Interviewer: The target is alkylmercury lyase from Actinomycetota: MPQNVEPFEFTEDALRLRQFIFEYWCDRGFGPNYRNVHEALGLDRRRIMQAYKQLQLGIIVVVNQDSQNCDLLKAPPFSSFPSQVELYIDDKFHSYIGCASEAMAVSNMPPFKGKECRLEAYCACCLAPITIIDKEFELLSCDPGGVLWHVTKTPWDWGNVDMGSMCDSMNFVLNAEHAENYERQTGTRGVHCPIEAGKEFVRYTGQIRMYDYHWPPGTMDPPAIIERFRSIGCDVSAWGE

The starting minibinder is: MRRLNLGRKGSRITNLEDWEYLRKLKKLAIKSAGFDNFDELWDIMMNSSLEDLVDDFEEFFDRHYPGDSLEDQLERV

The two are predicted to dock like this:
């Protein structure tokens, strides 16, 4: 998500690598290692390493910079290590998810079609647990009620900050009071989006941004994103909009 | 495609023209990435401030491709 707001035209090798990493993680719940990539793509080390460099510059993956084998740390929506959200599919742990926006989008990814996704998250303000059940494009339940998707970076900054800073700007909070407390503690201002509206906002994100990596030009530009927030009823004045 | 003026140095991007310019710089960075320059490009991506991001890419391309103007490089992206 933070890597760019328009698809980059990667080389064929990089696109094949991206697709393989994403499909592997959806299937296994963790990322492929170098040997898995080599066997699947049939490319020599130089071409695989070059493909990883391109994906990293597009902020599609984060790899361990000290690794000779491109050990994957993140490939949105997925994280190799515990972060904001845990994904369970059919009551079995599947994977770690990096942030609130990615969590809401996960169930609409084609490999998870027909599956009930349980997301175990927490309020960024008070750490109280939040349990979300969704399936494909539907939010089935959120416990407790009233949860907000809290977005503390303007879309003009999306894709222009490191992935960690981007993830820290996308949180769940219990309600407006907790969002405001978080803002005071962190020195930020954020847009408050009811989770139901947030689910609608991300309706196709998993398919078009992650699985297909293809969307109509301009639809992910900052002005278009800001208007989408307005169209679902959010007050964007916290971003100076 | 025009290079941003010096007067824009240290400015955050809040309009579509500047945003599209930065996107073209990023596309050029992805296209130019190789074993000899990746660490420097990655450092720009991860560590430049939002205010300096455009300038840091421009300085990189000026330094690494002195016989090929940035305007010409961007026309090919």
């Amino acid at each position: 998500m933070p890597q760019n707001v328009e698809p980059f035209e990667f080389t064929e090798d990089a696109l094949r690598l991206r697709q393989f990493i994403f499909e592997y993680w959806c299937d296994r719940g963790f990322g492929p290692n170098y040997r898995n990539v080599h066997e699947a793509l049939g490319l020599d080390r130089r071409r695989i390493m070059q493909a990883y460099k391109q994906l990293q510059l597009g902020i599609i993956v984060v790899v361990n910079q000290d690794s000779q084998n491109c050990d994957l740390l993140k490939a949105p929506p997925f994280s190799s290590f515990p972060s904001q959200v845990e994904l369970y599919i059919d009551d079995k742990f599947h994977s770690y998810i990096g942030c609130a926006s990615e969590a809401m989008a996960v169930s609409n990814m084609p490999p998870f079609k027909g599956k009930e996704c349980r997301l175990e998250a927490y309020c960024a303000c008070c750490l109280a647990p939040i349990t979300i059940i969704d399936k494909e494009f539907e939010l089935l339940s959120c416990d407790p009620g009233g949860v907000l998707w809290h977005v503390t970076k303007t879309p003009w900054d999306w894709g222009n900050v490191d992935m960690g800073s981007m993830c820290d700007s996308m949180n769940f909070v219990l309600n407006a009071e907790h969002a405001e407390n978080y803002e005071r503690q962190t020195g930020t201002r954020g847009v408050h989006c009811p989770i139901e509206a947030g689910k609608e906002f991300v309706r196709y994100t998993g398919q078009i941004r992650m699985y297909d990596y293809h969307w109509p030009p301009g639809t992910m530009d900052p002005p278009a994103i800001i208007e989408r927030f307005r169209s679902i009823g959010c007050d964007v004045s916290a971003w100076g909009e | 495609m025009r290079r941003l003026n010096l007067g824009r140095k240290g400015s955050r991007i809040t309009n579509l023209e500047d945003w599209e310019y930065l996107r073209k710089l990023k596309k050029l960075a992805i296209k130019s990435a190789g074993f000899d320059n990746f660490d420097e490009l990655w450092d720009i991506m991860m560590n430049s401030s939002l205010e300096d991001l455009v300038d840091d890419f421009e300085e990189f391309f000026d330094r690494h491709y002195p016989g090929d103007s940035l305007e010409d490089q961007l026309e090919r992206v």

Designer: Every structure and binding outcome here is a prediction, and none is measured.

Interviewer: Take R23->Q/K26->R/W42->F. Binder R23 touches target E6, K26 meets target F8 and hydrogen-bonds to G159 and N160, and W42 lies against target Q56 and Q65.

Designer: This variant is predicted to be advantageous and becomes the incumbent. The binder shifts, and R26 reaches target F8, L57 and I59, hydrogen-bonding to the L57 and G159 backbones. F42 covers target K53, Q56 and L57, while Q23 makes little contact. Arginine can bridge backbone carbonyls, which may help, though no change is isolated.

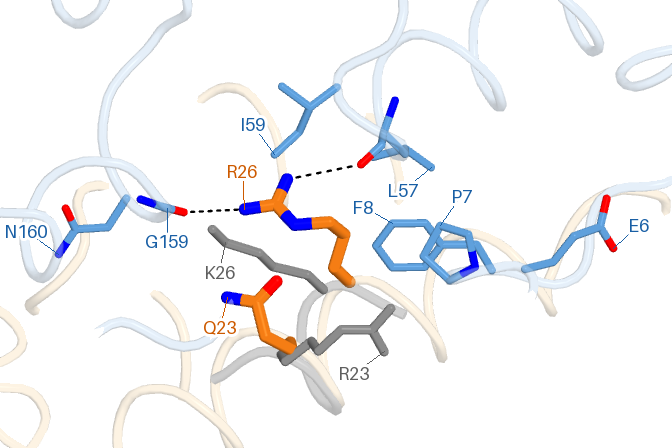
Binder K26->R and R23->Q near target F8, L57 and G159, with old side chains gray, new ones orange and target residues blue. Only one of the repeated predictions is pictured each time, with dashes for its possible hydrogen bonds; the text goes by what most predictions agree on, which may be fewer bonds.

Interviewer: What about I30->L/D39->S/F42->L? I30 sits against target F8, F10 and L57, D39 pairs with target K53, and F42 covers K53, Q56 and L57.

Designer: It is far inferior by the score. L30 trades target F8 for V5, E9 and Q54, S39 gives up the salt bridge, and L42 loses Q56. Binder R26 and K27 also leave F8, so poorer coverage of that ring may matter.

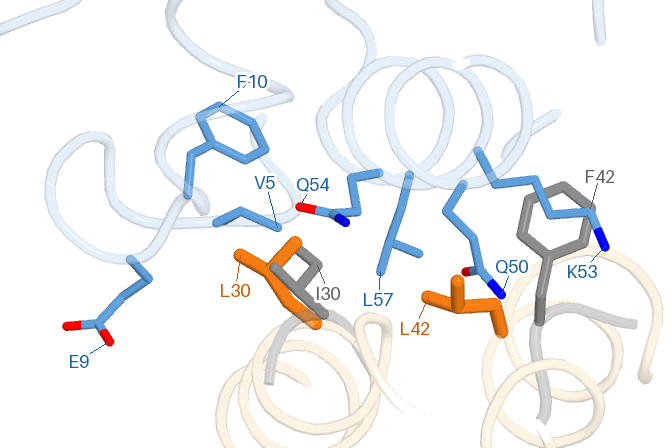
Binder I30->L and F42->L near target F10, K53 and L57.

Interviewer: And K27->Y/M45->E/L50->Q? These binder positions touch target F8, L57 and N160, respectively.

Designer: The prediction is severe damage. Y27 spreads over target V5, E6, F8 and E9, and Q50 meets N160 and V161. But E45 only grazes L57, and binder R26 loses F8 and L57. A charge probably suits that greasy leucine poorly.

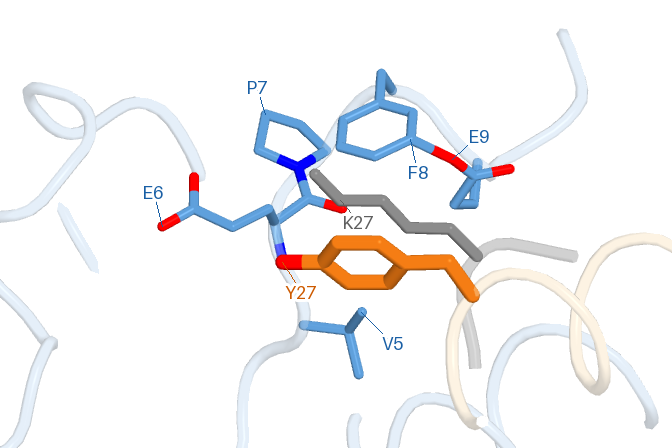
Binder K27->Y beside target V5, E6, F8 and E9.

Interviewer: Consider A29->F/I30->T/F42->H. All three currently touch target L57.

Designer: Together they are predicted to be very damaging, and no reliable complex emerges. Crowding at 29 and added polarity around target L57 are possible causes.

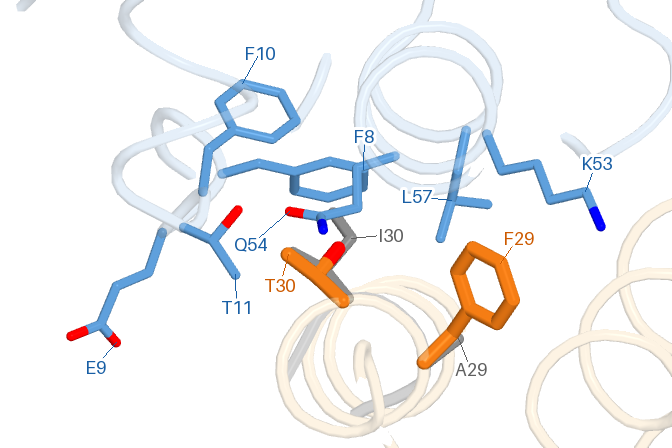
Binder I30->T and A29->F with target F8, F10 and L57.

Interviewer: How does L16->K/I30->S/M46->Y fare? L16 rests on target D221 and P223, I30 on F8, F10 and L57, and M46 on L57.

Designer: By the score, it is much inferior. K16 forms a salt bridge with target D221, S30 hydrogen-bonds to Q54, and Y46 moves to Q65 and V161. The polar gains apparently cannot replace hydrophobic contact with F10, L57 and P223.

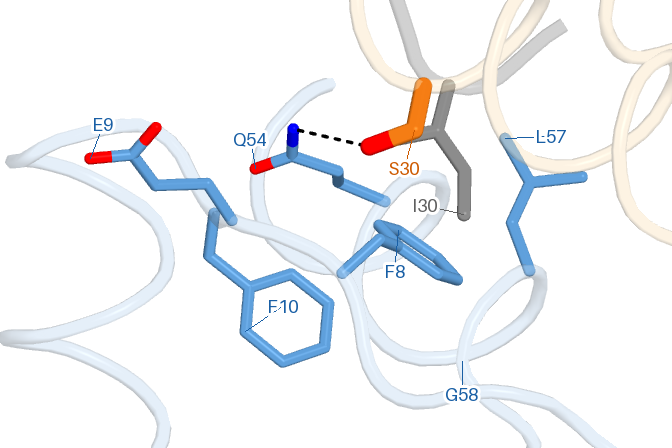
Binder I30->S near target F8, F10, Q54 and L57.

Interviewer: Take I13->K/N15->T/F42->W. I13 touches target N160, N15 brushes W156, and F42 lies over K53, Q56 and L57.

Designer: Heavy damage is predicted. K13 hydrogen-bonds to the target's G240 backbone, T15 stays peripheral, and W42 returns to Q56 and Q65. Binder R26 loses target L57, and R12 loses its salt bridge to D157. The larger ring may favor a poorer seating.

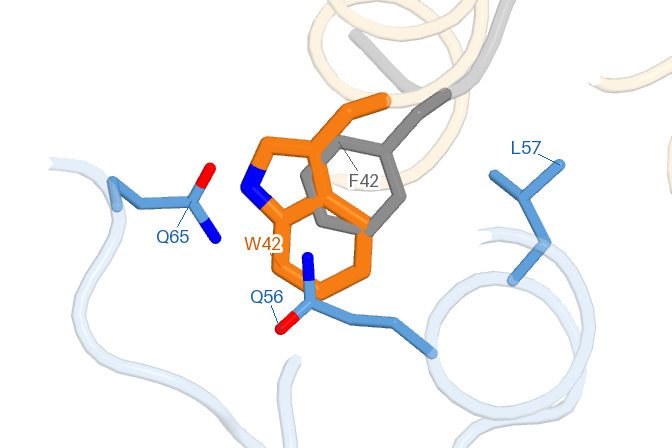
Binder F42->W near target Q56, L57 and Q65, with the old binder overlaid on the new pose.

Interviewer: What of I13->E/W19->I/F42->Y? I13 meets target N160, W19 lies against W156, D221 and P222, and F42 against K53, Q56 and L57.

Designer: This one is greatly inferior by the score, with no dependable placement. Losing tryptophan's broad face against target W156 and P222 is a plausible reason, but unproven.

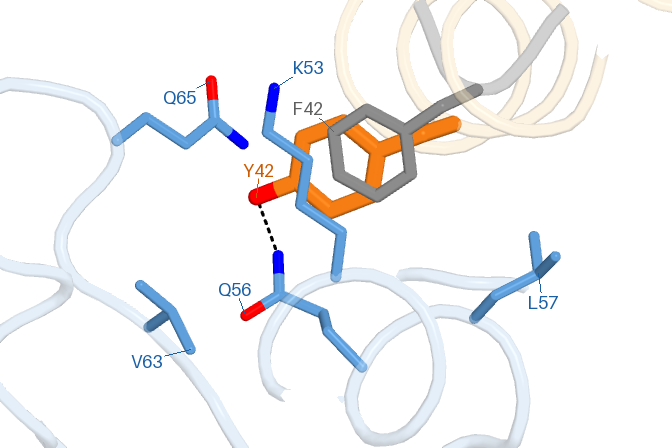
Binder F42->Y with target K53, Q56 and L57.

Interviewer: And N15->F/M45->F/M46->I? N15 skims target W156, and both methionines touch target L57.

Designer: The set is predicted to be tolerated, scoring about level, so the incumbent stays. F45 keeps target L57 and adds V161, while F15 and I46 make only faint contact. Staying hydrophobic near L57 may suffice here. Binder R12's salt bridge also disappears, suggesting it is dispensable.

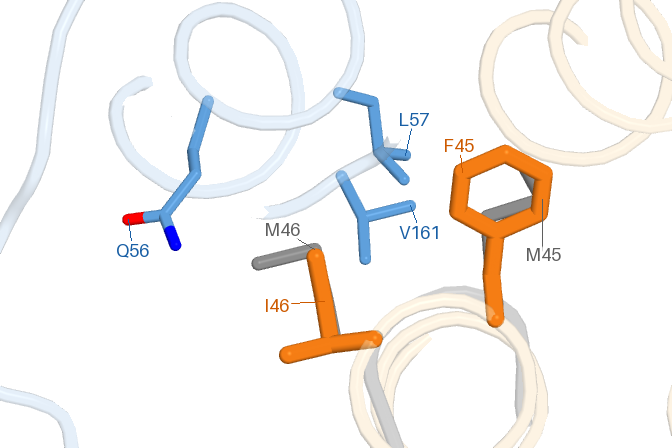
Binder M46->I and M45->F near target Q56, L57 and V161.

Interviewer: Consider A33->G/D39->T/L50->T. A33 touches target Q54, D39 pairs with K53, and L50 rests on N160.

Designer: They are predicted to be strongly damaging. G33 and T50 hardly reach the target, and T39 has no stable contact. Binder R26, A29 and M46 lose packing against target L57, so these changes may loosen the central patch indirectly.

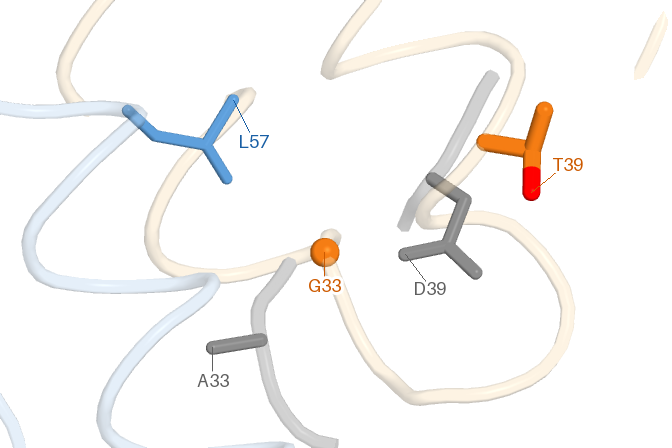
Binder A33->G and D39->T with target L57, the old binder overlaid on the new pose.

Interviewer: How about R12->A/I30->E/L50->M? R12 pairs with target D157, I30 contacts F8, F10 and L57, and L50 meets N160.

Designer: The variant comes out far inferior by the score. A12 and M50 make only glancing contact. E30 leaves target F10 and L57 and, despite a backbone hydrogen bond, brings its charge near acidic E9. Repulsion and lost packing probably both contribute.

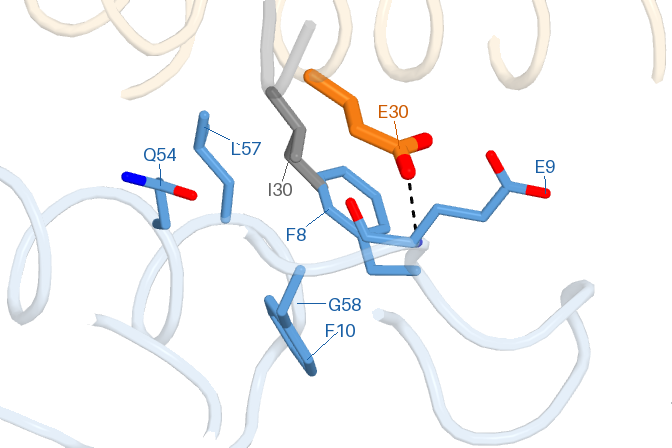
Binder I30->E near target F8, E9, F10 and L57.

Interviewer: Take R26->M/K27->R/F42->Y. R26 bridges the target's L57 and G159 backbones, K27 touches F8, and F42 covers K53, Q56 and L57.

Designer: Major damage is predicted, and the binder finds no trustworthy pose. Methionine's side chain cannot donate arginine's hydrogen bonds, which makes position 26 a suspect.

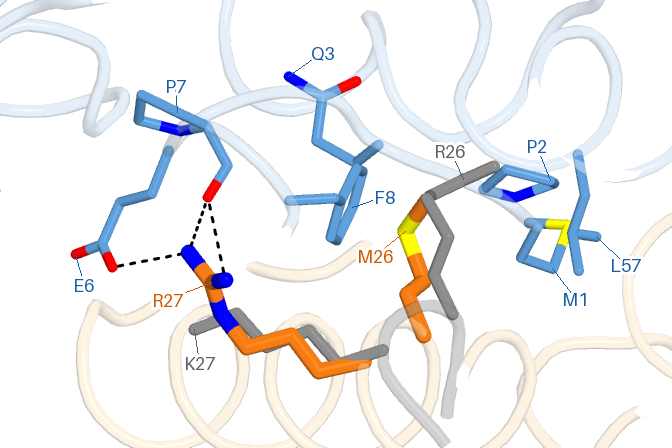
Binder R26->M and K27->R with target E6, F8 and L57.

Interviewer: What about T14->D/E20->Q/F42->Y? T14 grazes target W156, E20 sits near acidic D221, and F42 contacts K53, Q56 and L57.

Designer: It is superior by the score and replaces the incumbent. D14 stays peripheral, Q20 only brushes target D221, and Y42 holds K53 and L57. Binder A33 gains target Q50, and M46 gains Q56. Relieving charge repulsion at 20 may help, though the credit is shared. Tyrosine evidently can fit at 42, which points to its companions in the earlier setbacks.

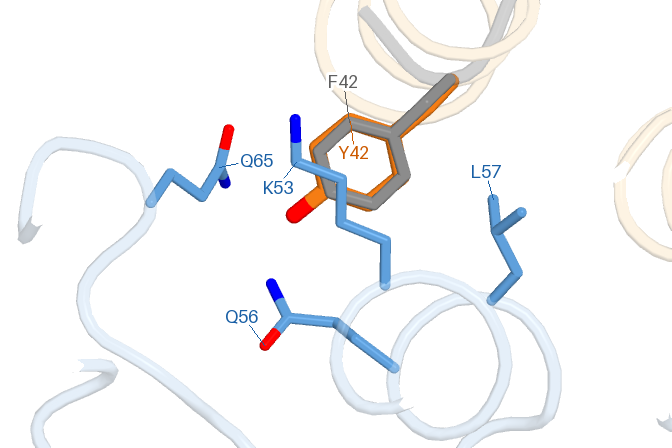
Binder F42->Y beside target K53, Q56 and L57.

Interviewer: And L16->H/R26->Y/D39->K? L16 touches target D221 and P223, R26 bonds to the L57 and G159 backbones, and D39 pairs with K53.

Designer: These are predicted to be highly damaging, leaving no credible complex. Tyrosine is unlikely to reproduce arginine's bridge, and K39 could repel target K53.

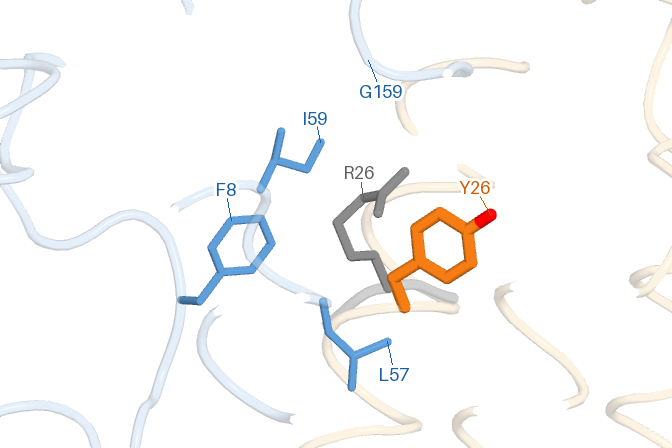
Binder R26->Y near target F8, L57, I59 and G159, with the variant overlaid on the earlier design's pose.

Interviewer: Consider R26->M/I30->M/A33->G. R26 and I30 both contact target F8 and L57, while A33 meets Q50 and Q54.

Designer: The score rates it vastly inferior, and its placement is uncertain. Every variant replacing R26 has lost a reliable pose, which suggests its hydrogen bonds matter, although other changes always accompany it.

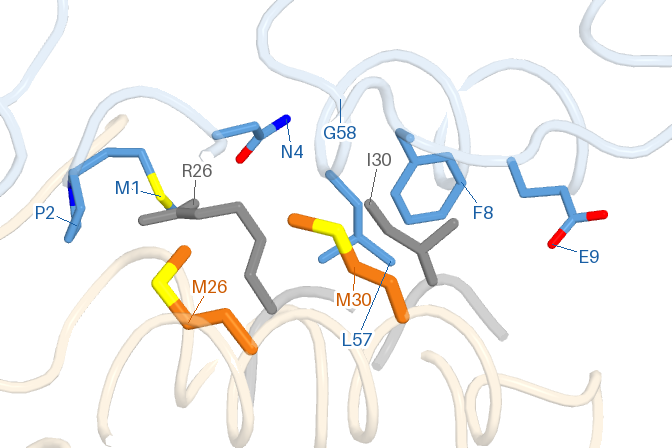
Binder R26->M and I30->M with target F8, E9 and L57.

Interviewer: How does I30->Y/Y42->H/M46->V do? I30 contacts target F8, F10 and L57, Y42 meets K53 and L57, and M46 touches Q56 and L57.

Designer: The predicted damage is large. Y30 keeps target F8 and F10, H42 turns to Q56 and Q65, and V46 just skims D162. All three leave target L57, as does binder R26, which likely explains the drop.

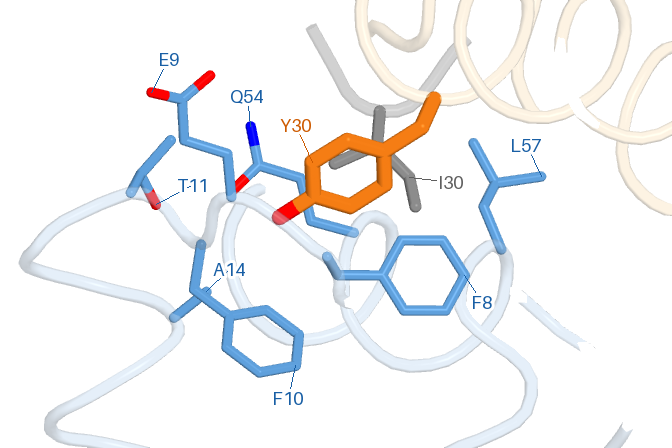
Binder I30->Y near target F8, F10, Q54 and L57.

Interviewer: Which design is best overall?

Designer: The incumbent carrying T14->D/E20->Q/R23->Q/K26->R/W42->Y, superior to the start by the score: MRRLNLGRKGSRIDNLEDWQYLQKLRKLAIKSAGFDNFDELYDIMMNSSLEDLVDDFEEFFDRHYPGDSLEDQLERV

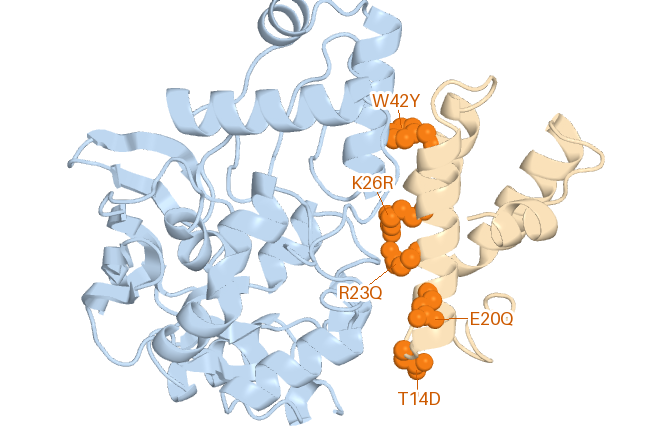
The final complex, with target pale blue, binder pale orange and side chains differing from the start as orange spheres.

Interviewer: What does this target want from a binder?

Designer: The predictions favor surrounding target L57 with binder A29, I30, F38, phenylalanine or tyrosine at 42, and hydrophobic residues at 45 and 46. They favor arginine at 26 for the target's L57 and G159 backbones, and isoleucine at 30 for F8 and F10. On the flanks, binder W19 covers target W156 and P222, L16 meets P223, and D39 pairs with K53.

They disfavor acids facing target E9, L57 or perhaps D221, tryptophan or histidine at 42, and trading central packing for polar contacts. Because the changes come in groups, each single-position preference remains an inference.